Nanobody variants against phosphocarrier protein NPr

Target, phosphocarrier protein NPr: MTKFSLEIVNIKGLHARASAKLVEVVEGFDASAEVSKDGMSASGDSIMGLLMLAASKGSFIEVETDGPDADALAEALTALVANRFGEET

Starting nanobody: EVQLVESGGGLVQPGGSLTLSCAASGFTFSDYRMAWYRQAPGKKRELVAGINVYGSTHYMDSVKGRFTISRDNAKNSVYLQMNSLRAEDTAVYYCAAKLRGAPYISYWGQGTLVTVSS

Folding the sequences together gives this model.
């Protein structure tokens, strides 16, 4: 189990396409992720749950990964967010 | 009974190509995300490529542009096309199935050996 905080750095934040990219990454690992903001949480495999967090640029999300690949998933999610979910802005 | 049976492994020279296949049975294939993992001697098993129930794909960085995962739900099969093979791709390759909505891999195949050597 790995727990860490990530800053949202893309202009659109955790909107529909960014949330879909997060889910795609989680789906590939033998691990799960839980994402939290402001006392609300969502599973890393739920696009709708992630959208409801309303994480905008400059806000922080808390992430917890669990399972055999928990550390590898944490690294992949850290890289995804830092790379603005593959968006130019 | 659930089975994931990999095939297509073998010996190939650097720069060569192989296609791996994984035939699934005993579960509703279309409800599962499919993935290829690999494990080289002395290394941890690692995710190579994944494909979700809608056909969206994900690849580890070192194989992007060289490997392509695909699925055929009518044949209960997932494939890995491997091009421009390198010595570092030598490993036992495993097919894995993860139920949509589940946190962890549900089923593993027995593996197929890929050796890339001159």

The site on NPr is acidic. It covers the end of a helix (Glu24 to Gly28), the stretch that follows (Phe29 to Ser32), Asp45, and a neighbouring segment from Asp66 to Asp69. The nanobody meets it with its three variable loops (CDR1 to CDR3) and its framework residues Tyr37, Arg45 and Leu47. Numbering is sequential along each chain and follows no antibody scheme. All structures and binding effects are computed rather than measured. Each round mutates the current lead, initially the starting nanobody.

Round 1. Ile105→Arg changes a CDR3 residue that rests against target Asp30 and hydrogen bonds to it through the backbone. The mutation is predicted to be detrimental to binding and is dropped. The variant has no reliably modelled pose. Although arginine complements the charge of Asp30, its long, flexible side chain may fit the space less well than isoleucine.

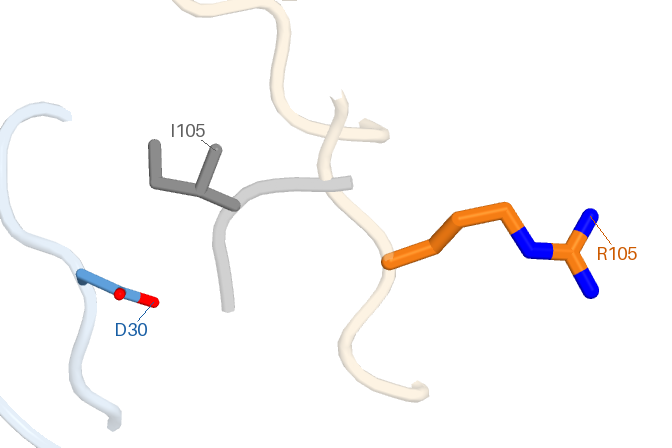
Ile105→Arg beside target Asp30, laid onto the earlier design's pose, with the old side chain gray, the new one orange and the target residue blue. In every panel, a dashed line is a polar contact in that particular model; a bond that most other predictions lack is treated as absent in the text.

Round 2. Tyr104→Ala shortens a CDR3 side chain that lies across target Asp30, Ala31, Gly67 and Pro68 and hydrogen bonds to Asp66. This binder is expected to engage NPr less tightly than the current lead, which stays. Its placement is uncertain, but a methyl group probably covers too little of this surface.

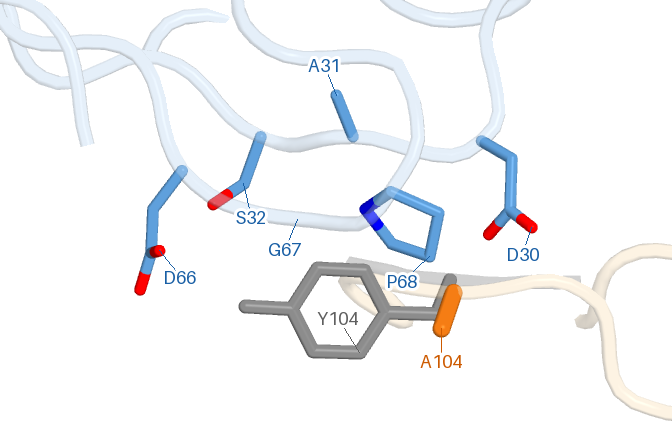
Tyr104→Ala with target Asp30 to Ser32 and Asp66 to Pro68.

Round 3. Lys98→Arg replaces a CDR3 lysine that hydrogen bonds to the backbone of target Val26, Phe29 and Ala31. Predicted affinity is compromised, so lysine is retained. No dependable pose emerges. The charge is unchanged, which suggests a geometric cause: a compact ammonium group can sit among several carbonyl oxygens where a broad, flat guanidinium may not.

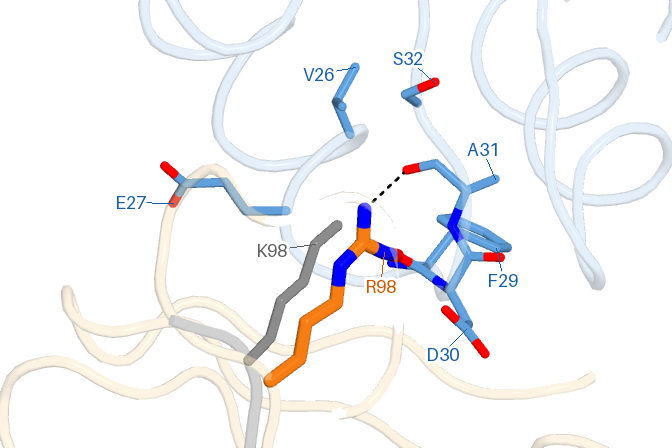
Lys98→Arg with target Val26, Glu27 and Phe29 to Ser32.

Round 4. Tyr104→Phe + Ile105→Leu alters two CDR3 residues that touch target Asp30, removing the hydroxyl of the tyrosine bonded to Asp66 and moving the branch point of its neighbour. The computed change in binding is a decrease, and the pair is set aside. The variant cannot be placed with confidence, and this round does not separate the two effects.

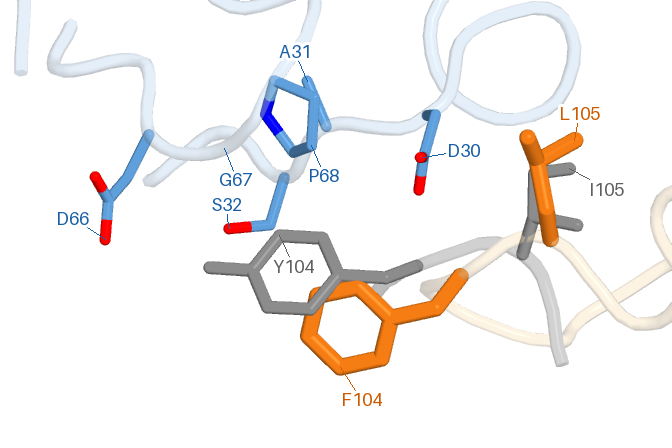
Tyr104→Phe + Ile105→Leu with target Asp30 to Ser32 and Asp66 to Pro68.

Round 5. Arg33→Gln + Gly101→Asn changes a CDR1 arginine salt-bridged to target Glu27 and a CDR3 glycine that grazes target Asp45. With both, the binder is modelled as holding NPr less firmly, and neither is kept. The new contacts are unresolved. The cost could come from altered contact with Glu27, from restricting the flexible glycine position, or from both.

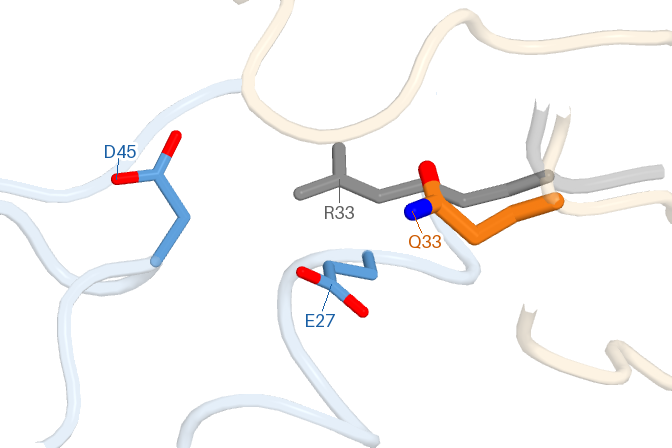
Arg33→Gln with target Glu27 and Asp45.

Round 6. Tyr104→Gly removes the CDR3 side chain that spans the target's Asp30 and Pro68 loops. For predicted binding this is detrimental, and the current lead stands. There is no trustworthy pose to inspect. As with alanine, lost bulk is a likely cause, and glycine may also loosen the binder's loop.

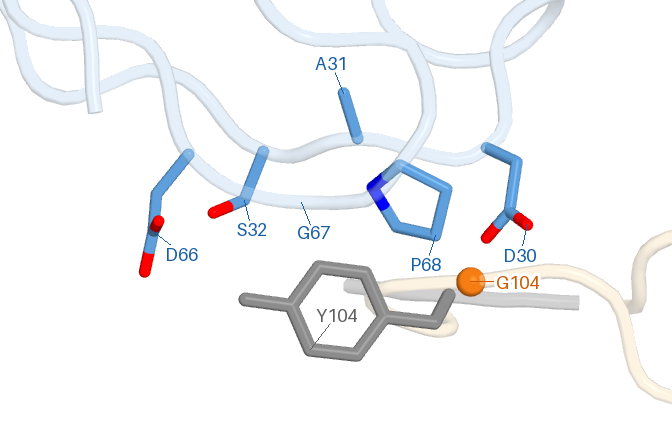
Tyr104→Gly with target Asp30 to Ser32 and Asp66 to Pro68.

Round 7. His58→Met replaces a CDR2 residue lying against Val25 on the target helix. The mutation is predicted to be strongly beneficial, and the variant becomes the current lead. Met58 touches both Glu24 and Val25 of NPr, while binder Met60 gains a contact with target Phe29. A flexible, nonpolar side chain probably suits the valine and the carbon stem of the glutamate better than a polar ring does.

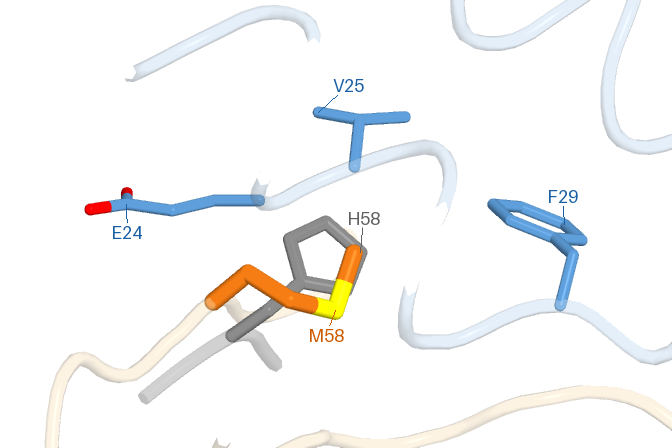
His58→Met with target Glu24, Val25 and Phe29.

Round 8. Tyr104→Leu puts an aliphatic side chain in place of the ring that covers target Asp30, Ala31, Gly67 and Pro68 and bonds to Asp66. This binder is expected to engage NPr about as tightly as the current lead, which keeps its tyrosine. Leu104 retains only the Asp30 contact. Nonpolar bulk there may be enough, and the Asp66 hydrogen bond appears dispensable, at least with Met58 present.

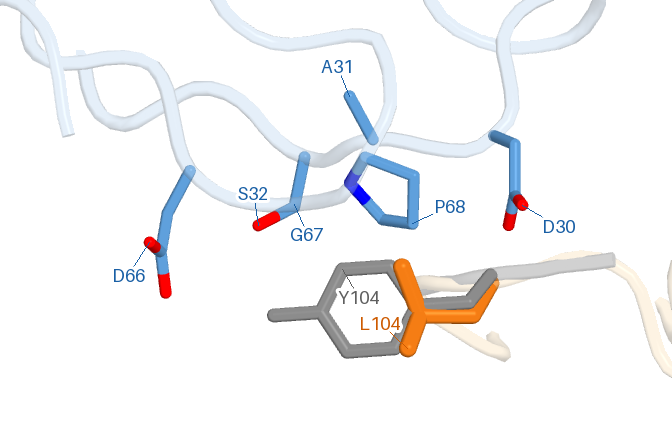
Tyr104→Leu with target Asp30 to Ser32 and Asp66 to Pro68.

Round 9. Ala35→Tyr + Gly101→Lys enlarges two small residues, one in CDR1 that brushes target Gly28 and one in CDR3 just within reach of target Asp45. Computed affinity is severely compromised, and both mutations are discarded. No clear binding arrangement is found. Tyrosine may crowd the end of the target helix, or lysine may distort CDR3, but neither is tested alone.

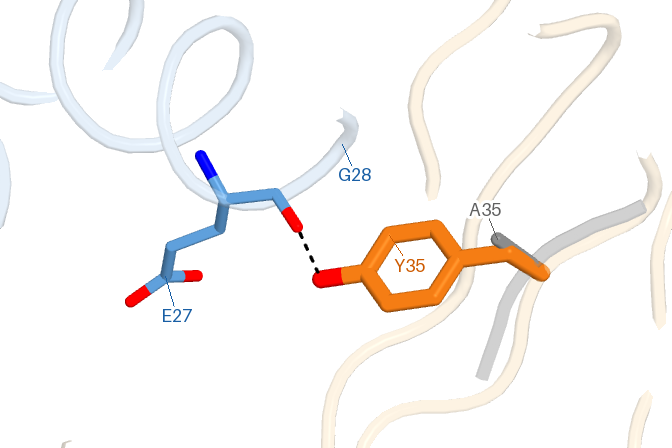
Ala35→Tyr with target Glu27 and Gly28.

Round 10. Lys98→Arg, now alongside Met58, again exchanges the group bonded to the backbone of target Val26, Phe29 and Ala31. The predicted change in binding is a large decrease, so Lys98 stays. The pose is again uncertain. Better packing in CDR2 apparently cannot make up for a differently shaped donor at this position.

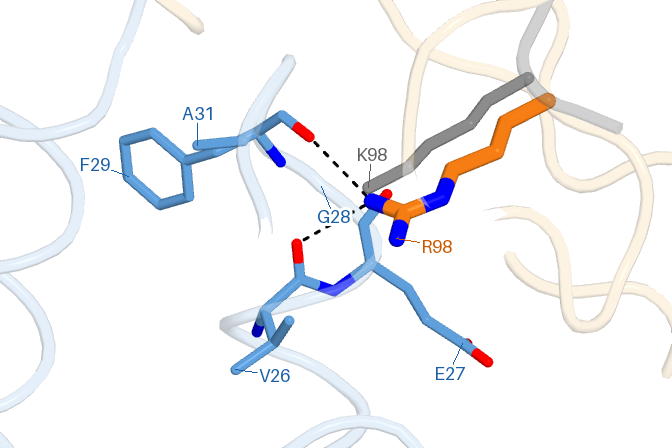
Lys98→Arg with target Val26 to Phe29 and Ala31.

Round 11. Thr57→Ser takes a methyl group from a CDR2 residue in marginal contact with target Glu24. The binder is modelled as holding NPr about as firmly as before, and the current lead is unchanged. Ser57 is equally peripheral, while binder Ser56 trades its packing against Glu24 for a hydrogen bond. The methyl group seems to contribute little.

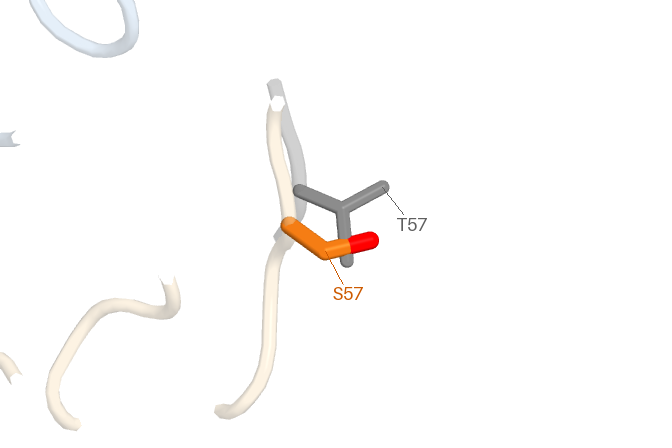
Thr57→Ser, with no target residue close enough to be drawn.

Round 12. Tyr104→His places a smaller, more polar ring where tyrosine contacts target Asp30, Ala31 and Asp66 to Pro68. As far as predicted binding goes, this is highly detrimental, and it is not adopted. His104 only skims Asp30. Comparison with leucine suggests that firm nonpolar packing matters more here than aromatic character.

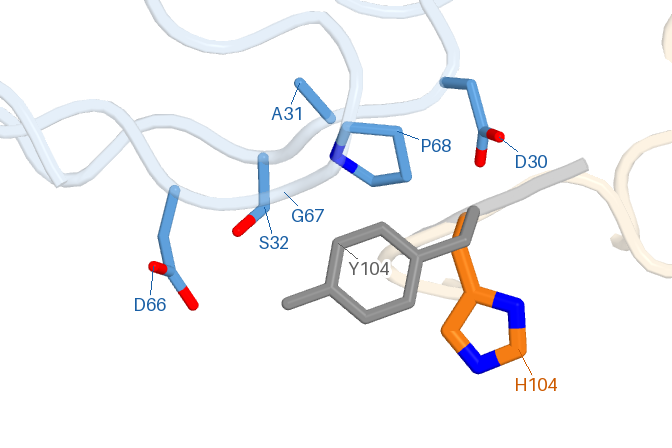
Tyr104→His with target Asp30 to Ser32 and Asp66 to Pro68.

Round 13. Lys98→Leu substitutes a hydrocarbon for the CDR3 side chain that bonds to target Val26, Phe29 and Ala31. It is predicted to be very damaging to binding and is rejected. The variant has no dependable pose. Leucine's side chain cannot donate hydrogen bonds, so it would probably leave the carbonyls at the end of the helix without a partner.

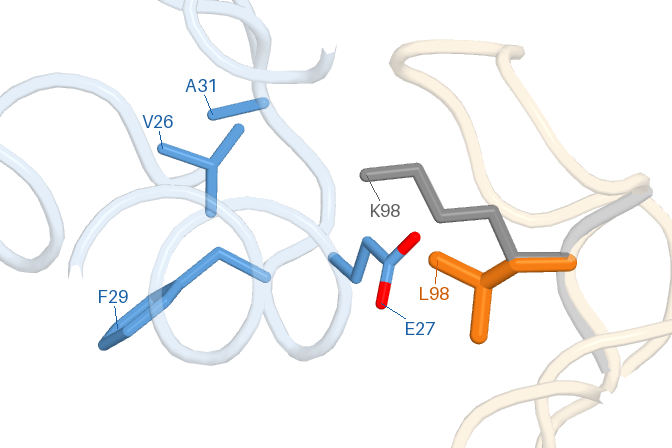
Lys98→Leu laid onto the earlier design's pose, with target Val26, Glu27, Phe29 and Ala31.

Round 14. Arg33→His + Leu99→Glu changes the CDR1 residue that packs and forms a salt bridge with target Glu27, together with a CDR3 residue that has no consistent target contact. This binder is expected to engage NPr more tightly than the current lead and replaces it. His33 still lies against Glu27, without the salt bridge, and Glu99 makes no lasting contact. These contacts do not explain the gain, and neither mutation can be credited alone.

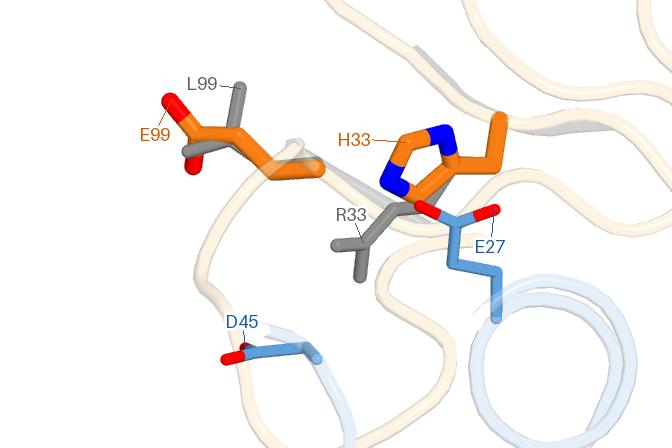
Arg33→His + Leu99→Glu with target Glu27 and Asp45.

Round 15. Ile105→Pro alters the CDR3 position that meets target Asp30 with both side chain and backbone. Modelled affinity falls sharply, and isoleucine is kept. The new contacts cannot be assigned. Proline has no backbone NH and restricts the chain, so it plausibly removes the hydrogen bond and reshapes the loop.

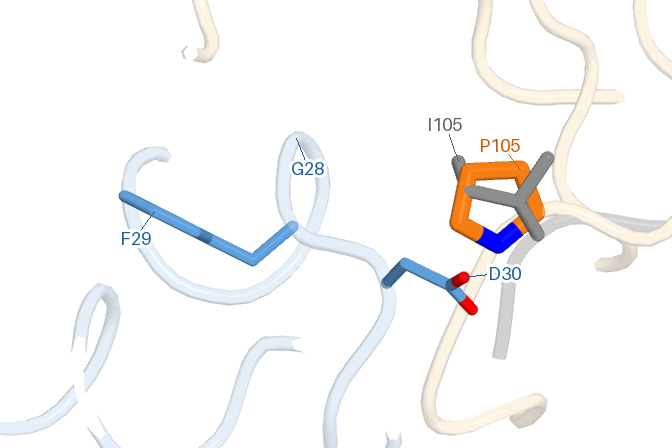
Ile105→Pro laid onto the earlier design's pose, with target Gly28, Phe29 and Asp30.

Round 16. His33→Arg + Ser56→Asn restores arginine at the CDR1 contact with target Glu27 and enlarges a CDR2 residue resting on target Glu24. The computed change in binding is a decrease, so His33 and Ser56 remain. Arg33 forms salt bridges with target Glu27 and Asp45, and Asn56 still touches Glu24. The contacts do not account for the loss, which could stem from either mutation. In general, the cost of stripping water from charged groups can offset what a salt bridge offers.

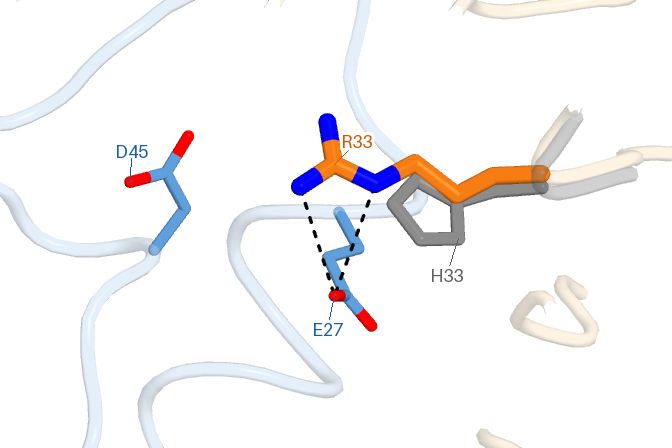
His33→Arg with target Glu27 and Asp45.

Round 17. Ile105→Leu, this time alone, swaps the CDR3 side chain lying on target Asp30 for its isomer. The binder is predicted to hold NPr much less firmly, and the current lead stays. No reliable pose is obtained. Since size and hydrophobicity hardly change, the shape of isoleucine, branched next to the backbone, probably matters for packing or loop conformation. This mutation may also explain the loss in round 4.

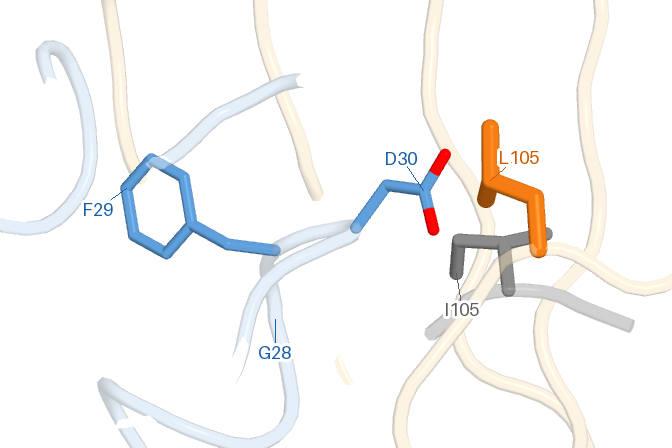
Ile105→Leu with target Gly28, Phe29 and Asp30.

The best design of the series is that of round 14, carrying Arg33→His + His58→Met + Leu99→Glu. It is predicted to bind far better than the start, with moderate confidence in the modelled interface.

Final nanobody: EVQLVESGGGLVQPGGSLTLSCAASGFTFSDYHMAWYRQAPGKKRELVAGINVYGSTMYMDSVKGRFTISRDNAKNSVYLQMNSLRAEDTAVYYCAAKERGAPYISYWGQGTLVTVSS

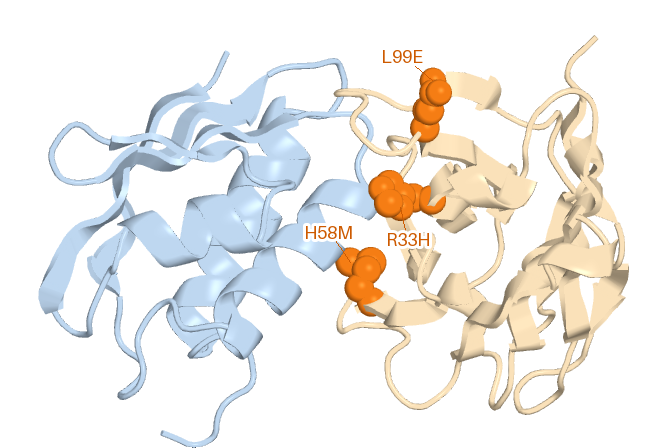
The whole final complex, with the target pale blue, the binder pale orange and the side chains that differ from the start as orange spheres.

The predictions favor a binder that grips the end of the NPr helix and the following loop with three CDR3 side chains. Lys98 supplies a compact, charged donor to the backbone of target Val26, Phe29 and Ala31. Ile105 offers target Asp30 a branched nonpolar side chain and a backbone hydrogen bond. Position 104 appears to need a sizeable, largely nonpolar residue, with tyrosine and leucine performing similarly. Around these, unmutated binder residues complete the final model: Tyr37 bonds to target Gly28, Asp30 and Asp69, Asn52 to Glu27 and Pro103 to Ser32, while Leu47 covers Gly28 and Phe29, and Trp108 touches Asp30.

Along the helix, the predictions favor methionine at binder position 58 against target Val25, the only gain traced to a single mutation. His33 and Glu99 are favored as a pair, and position 57 accepts threonine or serine. They disfavor arginine or leucine at 98, alanine, glycine or histidine at 104, arginine, proline or leucine at 105, and tyrosine at 35 combined with lysine at 101. Although the site is acidic, every variant that adds positive charge is predicted to bind worse, so close packing and hydrogen-bond geometry look like better guides than charge alone.